# Reading the interface between a minibinder and tyrosine–tRNA ligase

Target, bacterial tyrosine–tRNA ligase (possibly a single domain): MAAEITTFVHSEEDLNQAIKISNALFSGDIASLTAEEIEQGFKDVPTIQATKEDAKLVDWLVESGIEPSKRQSREDISNGAIYLNGERCQDLEKVISSSDRIEDKYLIIRKGKKKYFLIQY

Starting minibinder, 69 residues: SLDARIEAIAARMSGRELTAFIYYFIRAFLEAPDDGDGPGDDNDEEYTPRSRLIRRTHRMTVAWIERNA

Predicted starting complex, target first:
């Protein structure tokens, strides 16, 4: 009885969580997700380790391996190919900081239409 | 129609089956082939037939759940 009721409650919660994650991905509203939801939805995405030090996006994209050069990094940002937590960033002077981290743990970077990277702090 | 078939399939699923089905779409979406690097690739609005089917099937499934949950 208790185990069956607990299983039913977890099933509804699991479905609602899956729907929230998928809707955020398909709509681009990734900033609405919690760290737990990021972990569940992005667990198979390439993960890049990062420090909590502030870093210019242009430079950091090269240091992390997401971009092959600073020239390409500037071009991709300027052309609107870079998204931080689903939000397009065209600011060449952007500094990645604590305000960009989801629960101080994660940042989701998208390059182009389909290249996702999970940044773990 | 394709939409009616998707709804009929969703209607036969338990909550756990629907959960697994939604996570399938998440993984399928994230695994889509790289359409290219650099400036020109962001202007390509066309998705593959597989990607379009994934997006449509997901949308219809969620809509069904929201109407019937």
């Amino acid at each position: 009885m208790a185990a069956e009721i607990t299983t039913f409650v977890h099933s509804e919660e699991d479905l609602n969580q899956a729907i929230k994650i998928s809707n955020a991905l398909f709509s681009g509203d990734i900033a609405s997700l919690t760290a737990e939801e990021i972990e569940q939805g992005f667990k198979d995405v390439p993960t890049i380790q990062a420090t909590k030090e502030d870093a210019k996006l242009v430079d950091w994209l090269v240091e992390s391996g997401i971009e092959p050069s600073k020239r390409q990094s500037r071009e991709d940002i300027s052309n609107g190919a870079i998204y931080l937590n689903g939000e397009r960033c065209q600011d060449l002077e952007k500094v990645i900081s604590s305000s960009d981290r989801i629960e101080d743990k994660y940042l989701i970077i998208r390059k182009g239409k389909k290249k996702y990277f999970l940044i773990q702090y | 129609s394709l939409d009616a078939r998707i709804e009929a399939i969703a209607a036969r699923m338990s909550g756990r089956e629907l959960t697994a089905f939604i996570y399938y779409f998440i993984r399928a979406f994230l695994e889509a082939p790289d359409d290219g690097d650099g400036p020109g690739d962001d202007n390509d609005e066309e998705y593959t037939p597989r990607s379009r089917l994934i997006r449509r099937t997901h949308r219809m499934t969620v809509a069904w759940i929201e109407r019937n949950a």

The binder's second and third helices lie against a target helix presenting L15, A18, I19, S22, L25 and F26, a largely nonpolar strip. Nearby, binder Y47 and S51 reach K114 in a target loop.

All structures and binding effects here are computed estimates that await experimental confirmation. Each step is compared with the parent sequence, meaning the best design so far.

## The helical face and its edges

Q: Does predicted binding get worse or better with I26N?

A: Worse, most likely. In the second helix, binder I26 nestles among target I21, S22, L25 and G41. The variant cannot be placed reliably, perhaps because burying a polar amide there is costly. The substitution is dropped.

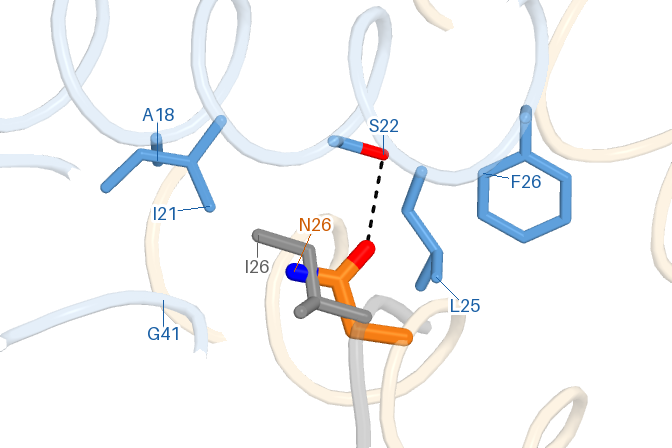
I26N beside target I21, S22, L25 and G41, with the old side chain gray, the new one orange and target residues blue. In every panel, a dashed line is a polar contact in that particular model; a bond that most other predictions lack is treated as absent in the text.

Q: If I introduce T19S+L30M, does predicted binding go down?

A: Yes, it drops. On the same helix, binder T19 touches target D14 and L15 and hydrogen-bonds to the latter's backbone, while binder L30 meets target L25, F42, V45 and Y116. Losing either branched shape may spoil the fit, but the variant's placement is uncertain. Neither substitution is kept.

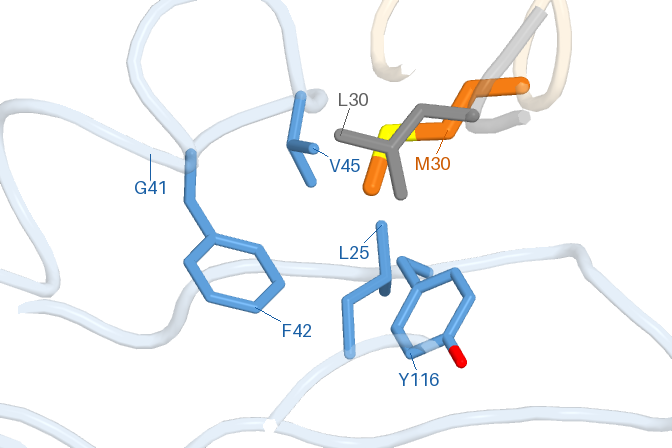
L30M with target L25, F42, V45 and Y116.

Q: In the model, does binder D44K tighten or loosen the complex?

A: It loosens it, so the parent sequence stays. This loop aspartate has no steady partner, and the variant has no dependable placement, so contacts offer no explanation. Repulsion from the target's lysine-rich loop is one possibility.

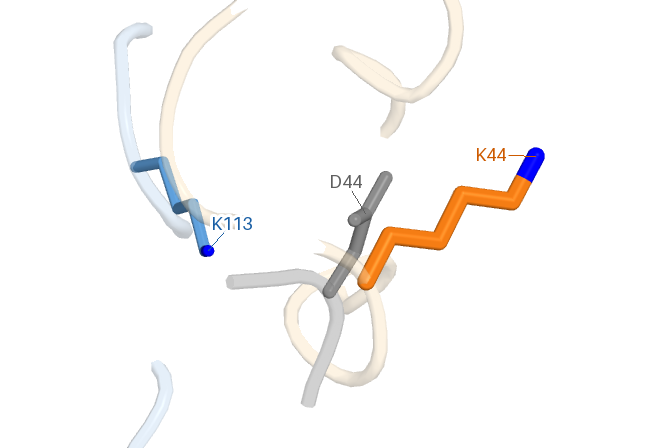
Binder D44K, laid onto the parent's pose, near target K113.

Q: Is binding expected to get worse or better with G15K+A69Q?

A: Far better, most likely. Early in the second helix, binder G15 only grazes the target, whereas lysine lies against target F8, S11, E12 and L15. At the binder's tip, Q69 hydrogen-bonds to target N16, where alanine has no steady contact. Binder D41 also gains a salt bridge to target R88. The longer side chains probably extend the interface, though neither can be credited alone. Both are carried forward.

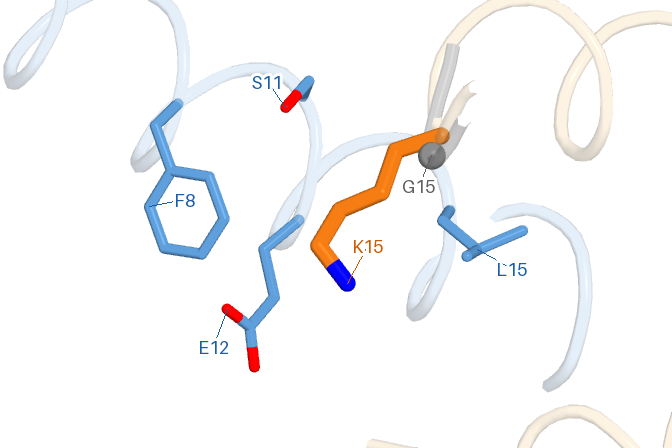
G15K with target F8, S11, E12 and L15.

Q: So if I introduce T19Y+I22E, does computed binding go down?

A: Yes, sharply, and the pair is discarded. Binder T19 hydrogen-bonds to the backbone of target L15, and binder I22, one turn along, rests on target A18. No trustworthy arrangement emerges for the variant. Tyrosine may crowd the helices, glutamate may bury a charge, or both.

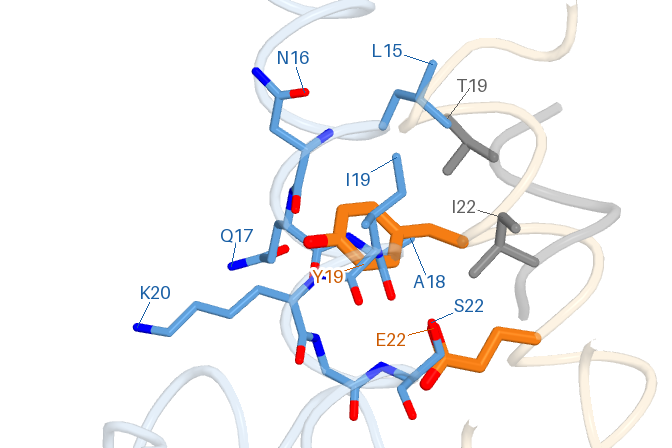
T19Y+I22E, laid onto the parent's pose, with target L15, A18, I19 and S22.

Q: Does I65W tighten or loosen the modelled complex?

A: It loosens it greatly, so isoleucine stays. Both side chains reach target L15 and I19 from the third helix. Binder K15 gains a salt bridge to target E12, while binder D41 loses its bridge to target R88. That exchange hardly explains so large a change; the bulky indole may simply fit poorly.

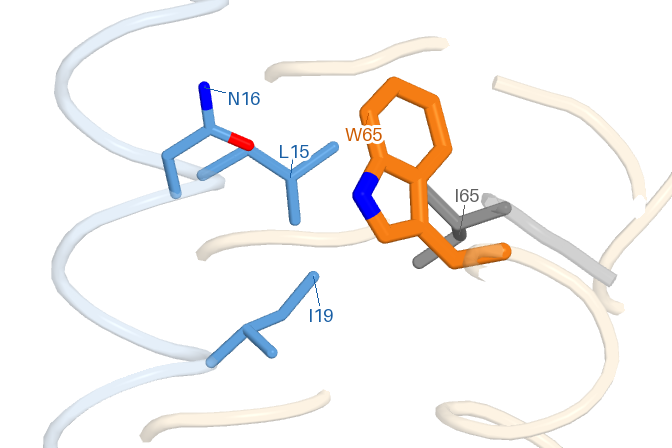
I65W with target L15, N16 and I19.

## Around target F26 and K114

Q: Does predicted binding get worse or better with F25L?

A: Better, most likely. Binder F25, in the second helix, leans on target F26, which leucine only brushes. Binder F29 and A32 gain backbone hydrogen bonds to target K114, although binder I26 and L30 lose some packing. The smaller side chain may let the binder settle toward the target loop. F25L joins the parent sequence.

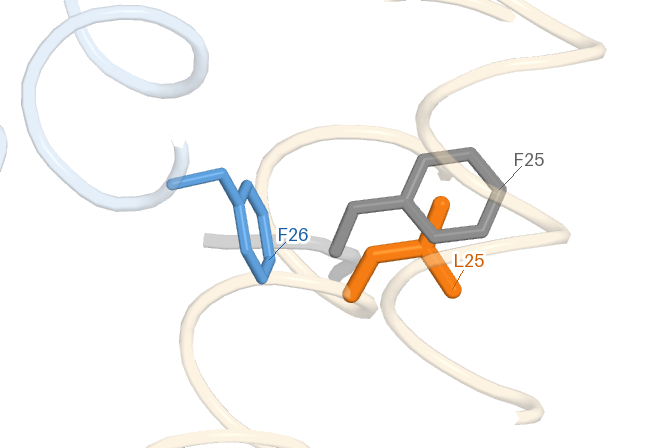
Binder F25L beside target F26.

Q: If I introduce P33Q, does modelled binding go down?

A: Yes, steeply. In the loop after the second helix, binder P33 makes a backbone hydrogen bond to target K114. Glutamine has the same carbonyl, yet the variant's position is unresolved, suggesting that proline's rigidity shapes this turn. Proline stays.

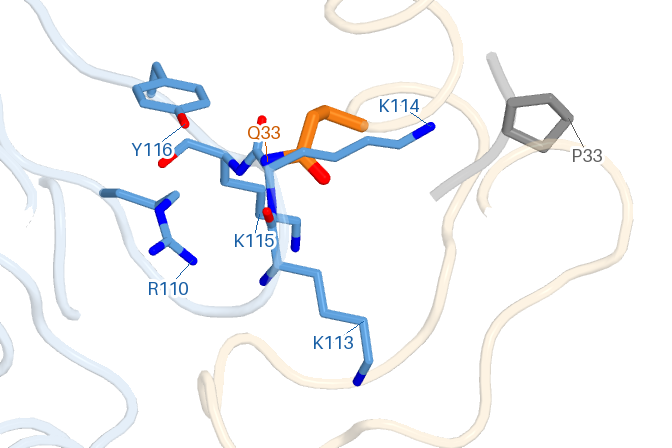
P33Q, laid onto the parent's pose, with target K113, K114, K115 and Y116.

Q: In the model, does A32Q+P33E tighten or loosen the complex?

A: It loosens it greatly, and neither is kept. Both original loop residues hydrogen-bond to target K114 through their backbones, and the variant finds no convincing fit. Given the previous step, losing proline may be enough; the effect of A32Q is unknown.

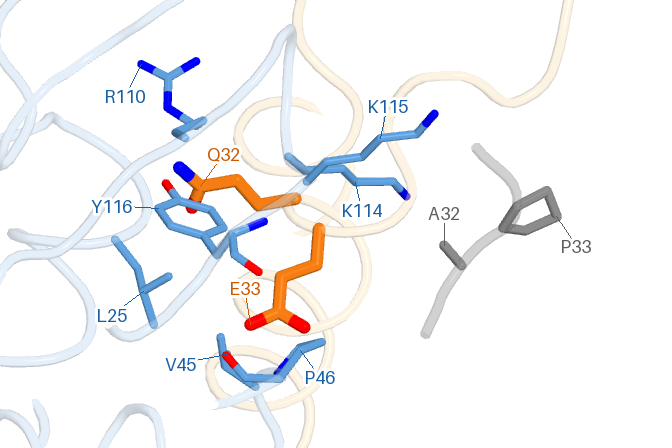
A32Q+P33E, laid onto the parent's pose, with target V45, K114 and Y116.

Q: Is binding expected to get worse or better with I22F+F29A?

A: Far worse, most likely. Binder I22 covers target A18, while binder F29 lies against target F26 and K114. The variant cannot be positioned with confidence. A ring may be too bulky at 22, and alanine may leave a gap at 29, but the effects cannot be separated. The parent sequence stands.

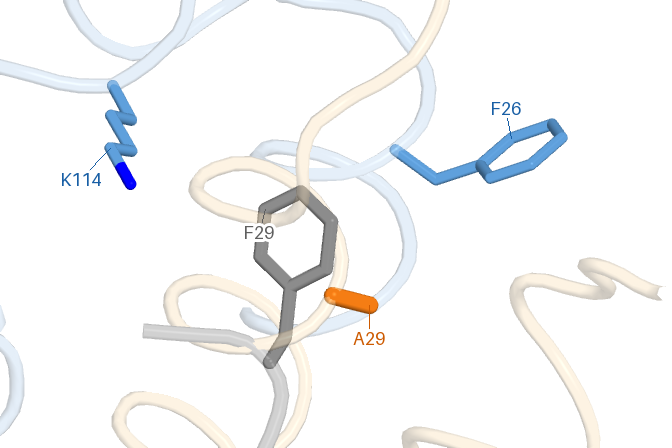
F29A with target F26 and K114.

## The binder's long loop and the flanking helical contacts

Q: So if I introduce I22M+G38S, does predicted binding go down?

A: No, it holds about steady. Methionine retains the contact with target A18, apparently an adequate nonpolar replacement. In the binder loop, S38 hydrogen-bonds to target K113, which glycine only skims. The added bond brings no clear gain to the pair, which is not adopted.

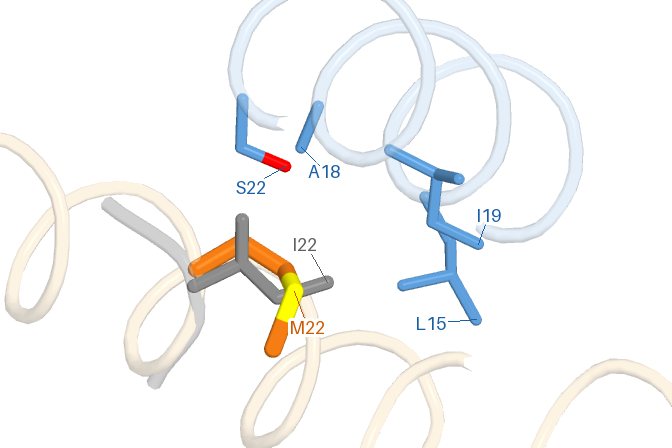
I22M with target L15, A18, I19 and S22.

Q: Does L18F+V62F tighten or loosen the computed complex?

A: It loosens it. In the second helix, binder F18 touches target L15 as leucine does, but in the third, F62 loses valine's contact with target I19. The binder shifts, and its T19 and F29 lose hydrogen bonds to target L15 and K114. One or both rings may be too large. Neither is kept.

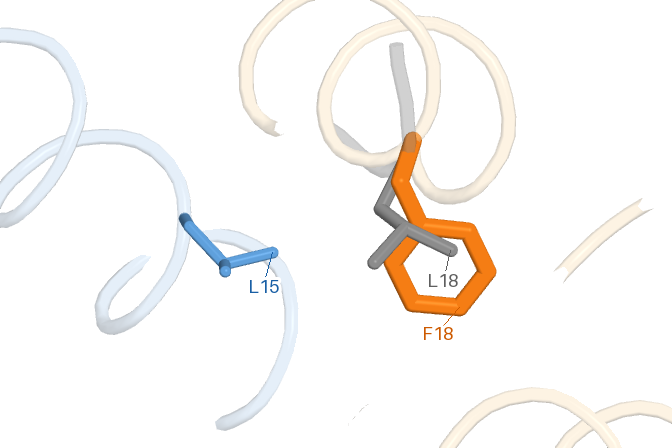
L18F beside target L15.

Q: Does modelled binding get worse or better with D41K?

A: Most likely neither. The binder loop gives up its salt bridge to target R88, and the lysine only brushes target Y83 and K113. Binder G40 also loses its backbone hydrogen bond to target Y83. These links appear dispensable, perhaps because water competes for them. The parent sequence keeps D41.

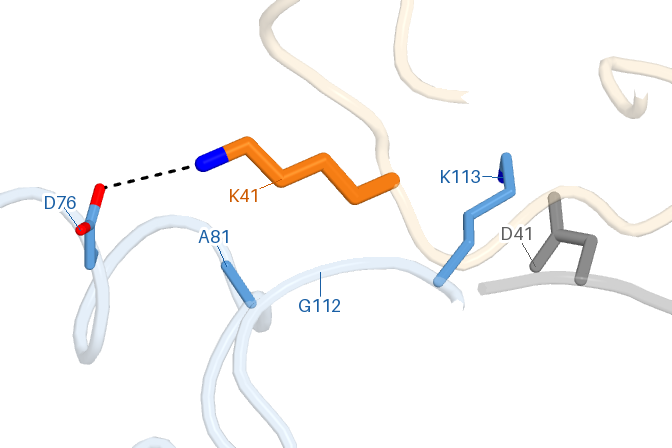
D41K, with the old binder laid onto the new pose, near target D76, A81, G112 and K113.

Q: If I introduce L18K+G38A, does computed binding go down?

A: Yes, it drops. Binder K18 still meets target L15, and binder A38, like glycine, scarcely reaches target K113. However, binder K15 loses target E12, and binder F29 loses target K114. Charge beside the nonpolar strip or a stiffer loop could be responsible. The pair is set aside.

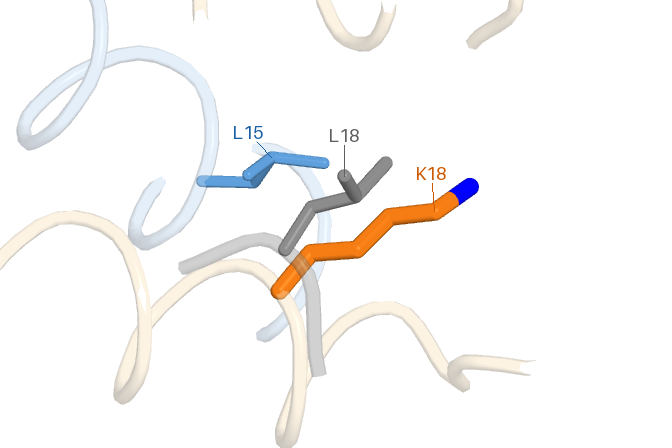
L18K beside target L15.

Q: In the model, does P39A+H58Q tighten or loosen the complex?

A: It loosens it greatly. In the third helix, binder H58 hydrogen-bonds to target S22 and lies against target N23 and F26, whereas binder P39 makes only glancing contacts from the loop. The variant has no reliable bound arrangement. Losing histidine's polar ring or proline's stiffness could explain this, and both residues stay.

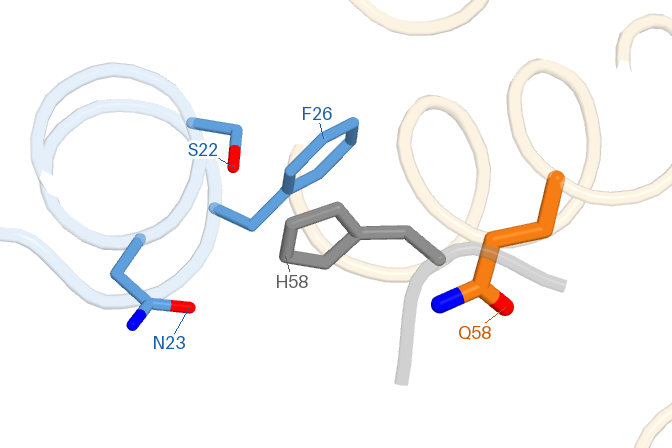
H58Q, laid onto the parent's pose, with target S22, N23 and F26.

Q: Does predicted binding get worse or better with Y47E?

A: Most likely neither. The binder's loop tyrosine rests on target K113, which glutamate hardly reaches despite its opposite charge. Among other changes, binder Y23 gains a hydrogen bond to target Q17 while binder F29 loses target K114, so gains and losses may cancel. The parent sequence is unchanged.

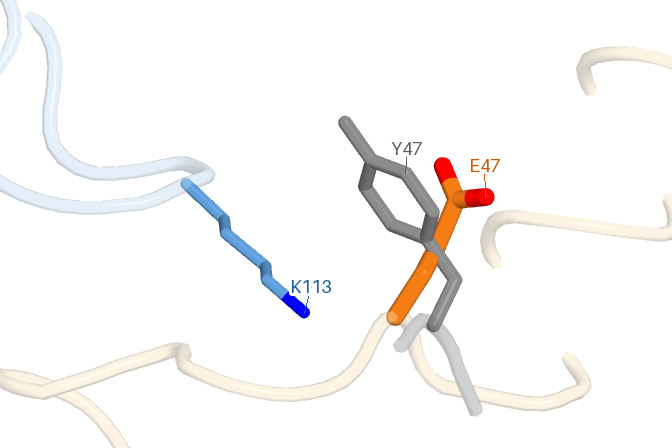
Y47E beside target K113.

Q: So if I introduce K15E+L30I, does modelled binding go down?

A: No, it holds roughly steady. Binder E15 still lies against target E12 and L15, and hydrogen-bonds to target S11 and the backbone of target E12, perhaps offsetting repulsion between the two glutamates. Binder position 30 trades target Y116 for target L25. Neither substitution is carried forward.

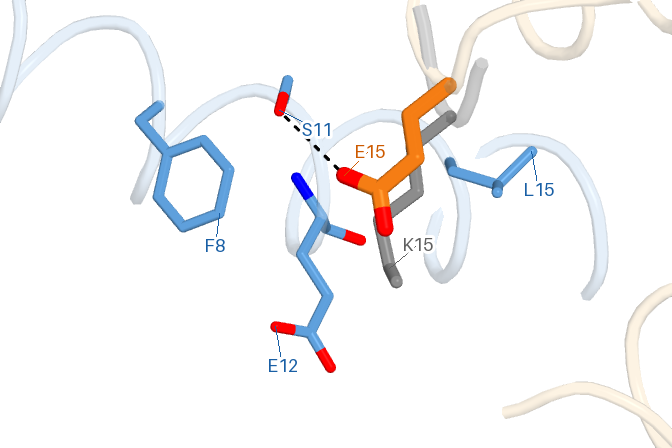
K15E with target F8, S11, E12 and L15.

## The whole interface

The best design carries G15K+F25L+A69Q and is predicted to bind far better than the starting minibinder.

Its sequence: SLDARIEAIAARMSKRELTAFIYYLIRAFLEAPDDGDGPGDDNDEEYTPRSRLIRRTHRMTVAWIERNQ

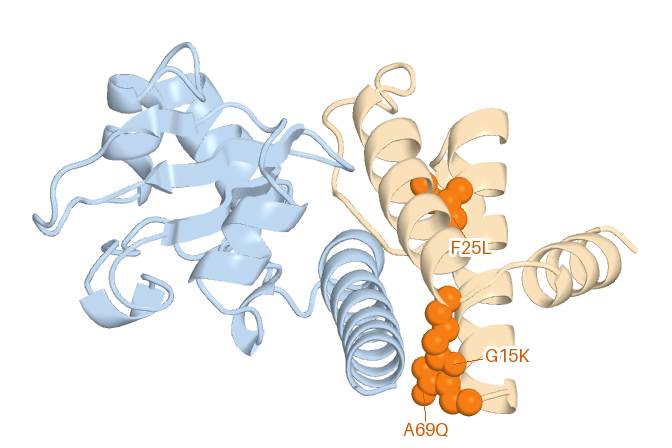
The final complex, with the target pale blue, the binder pale orange and the side chains of G15K+F25L+A69Q as orange spheres.

## What this target wants from a binder

The predictions favor moderately sized nonpolar side chains along the target helix, as at binder L18, I22, I26, V62 and I65, with leucine over phenylalanine at binder position 25. Single substitutions argue against asparagine at 26 and tryptophan at 65. Paired substitutions caution, less directly, against rings at 18, 19, 22 and 62 and charges at 18 and 22.

Around target S22, F26 and K114, the predictions favor keeping binder P33 and probably the rings of binder F29 and H58. Near target L15 and N16, they favor a long side chain at binder position 15, apparently of either charge, together with a hydrogen-bonding glutamine at 69. In the binder loop, positions 41 and 47 tolerate the changes tried, but lysine at 44 is best avoided.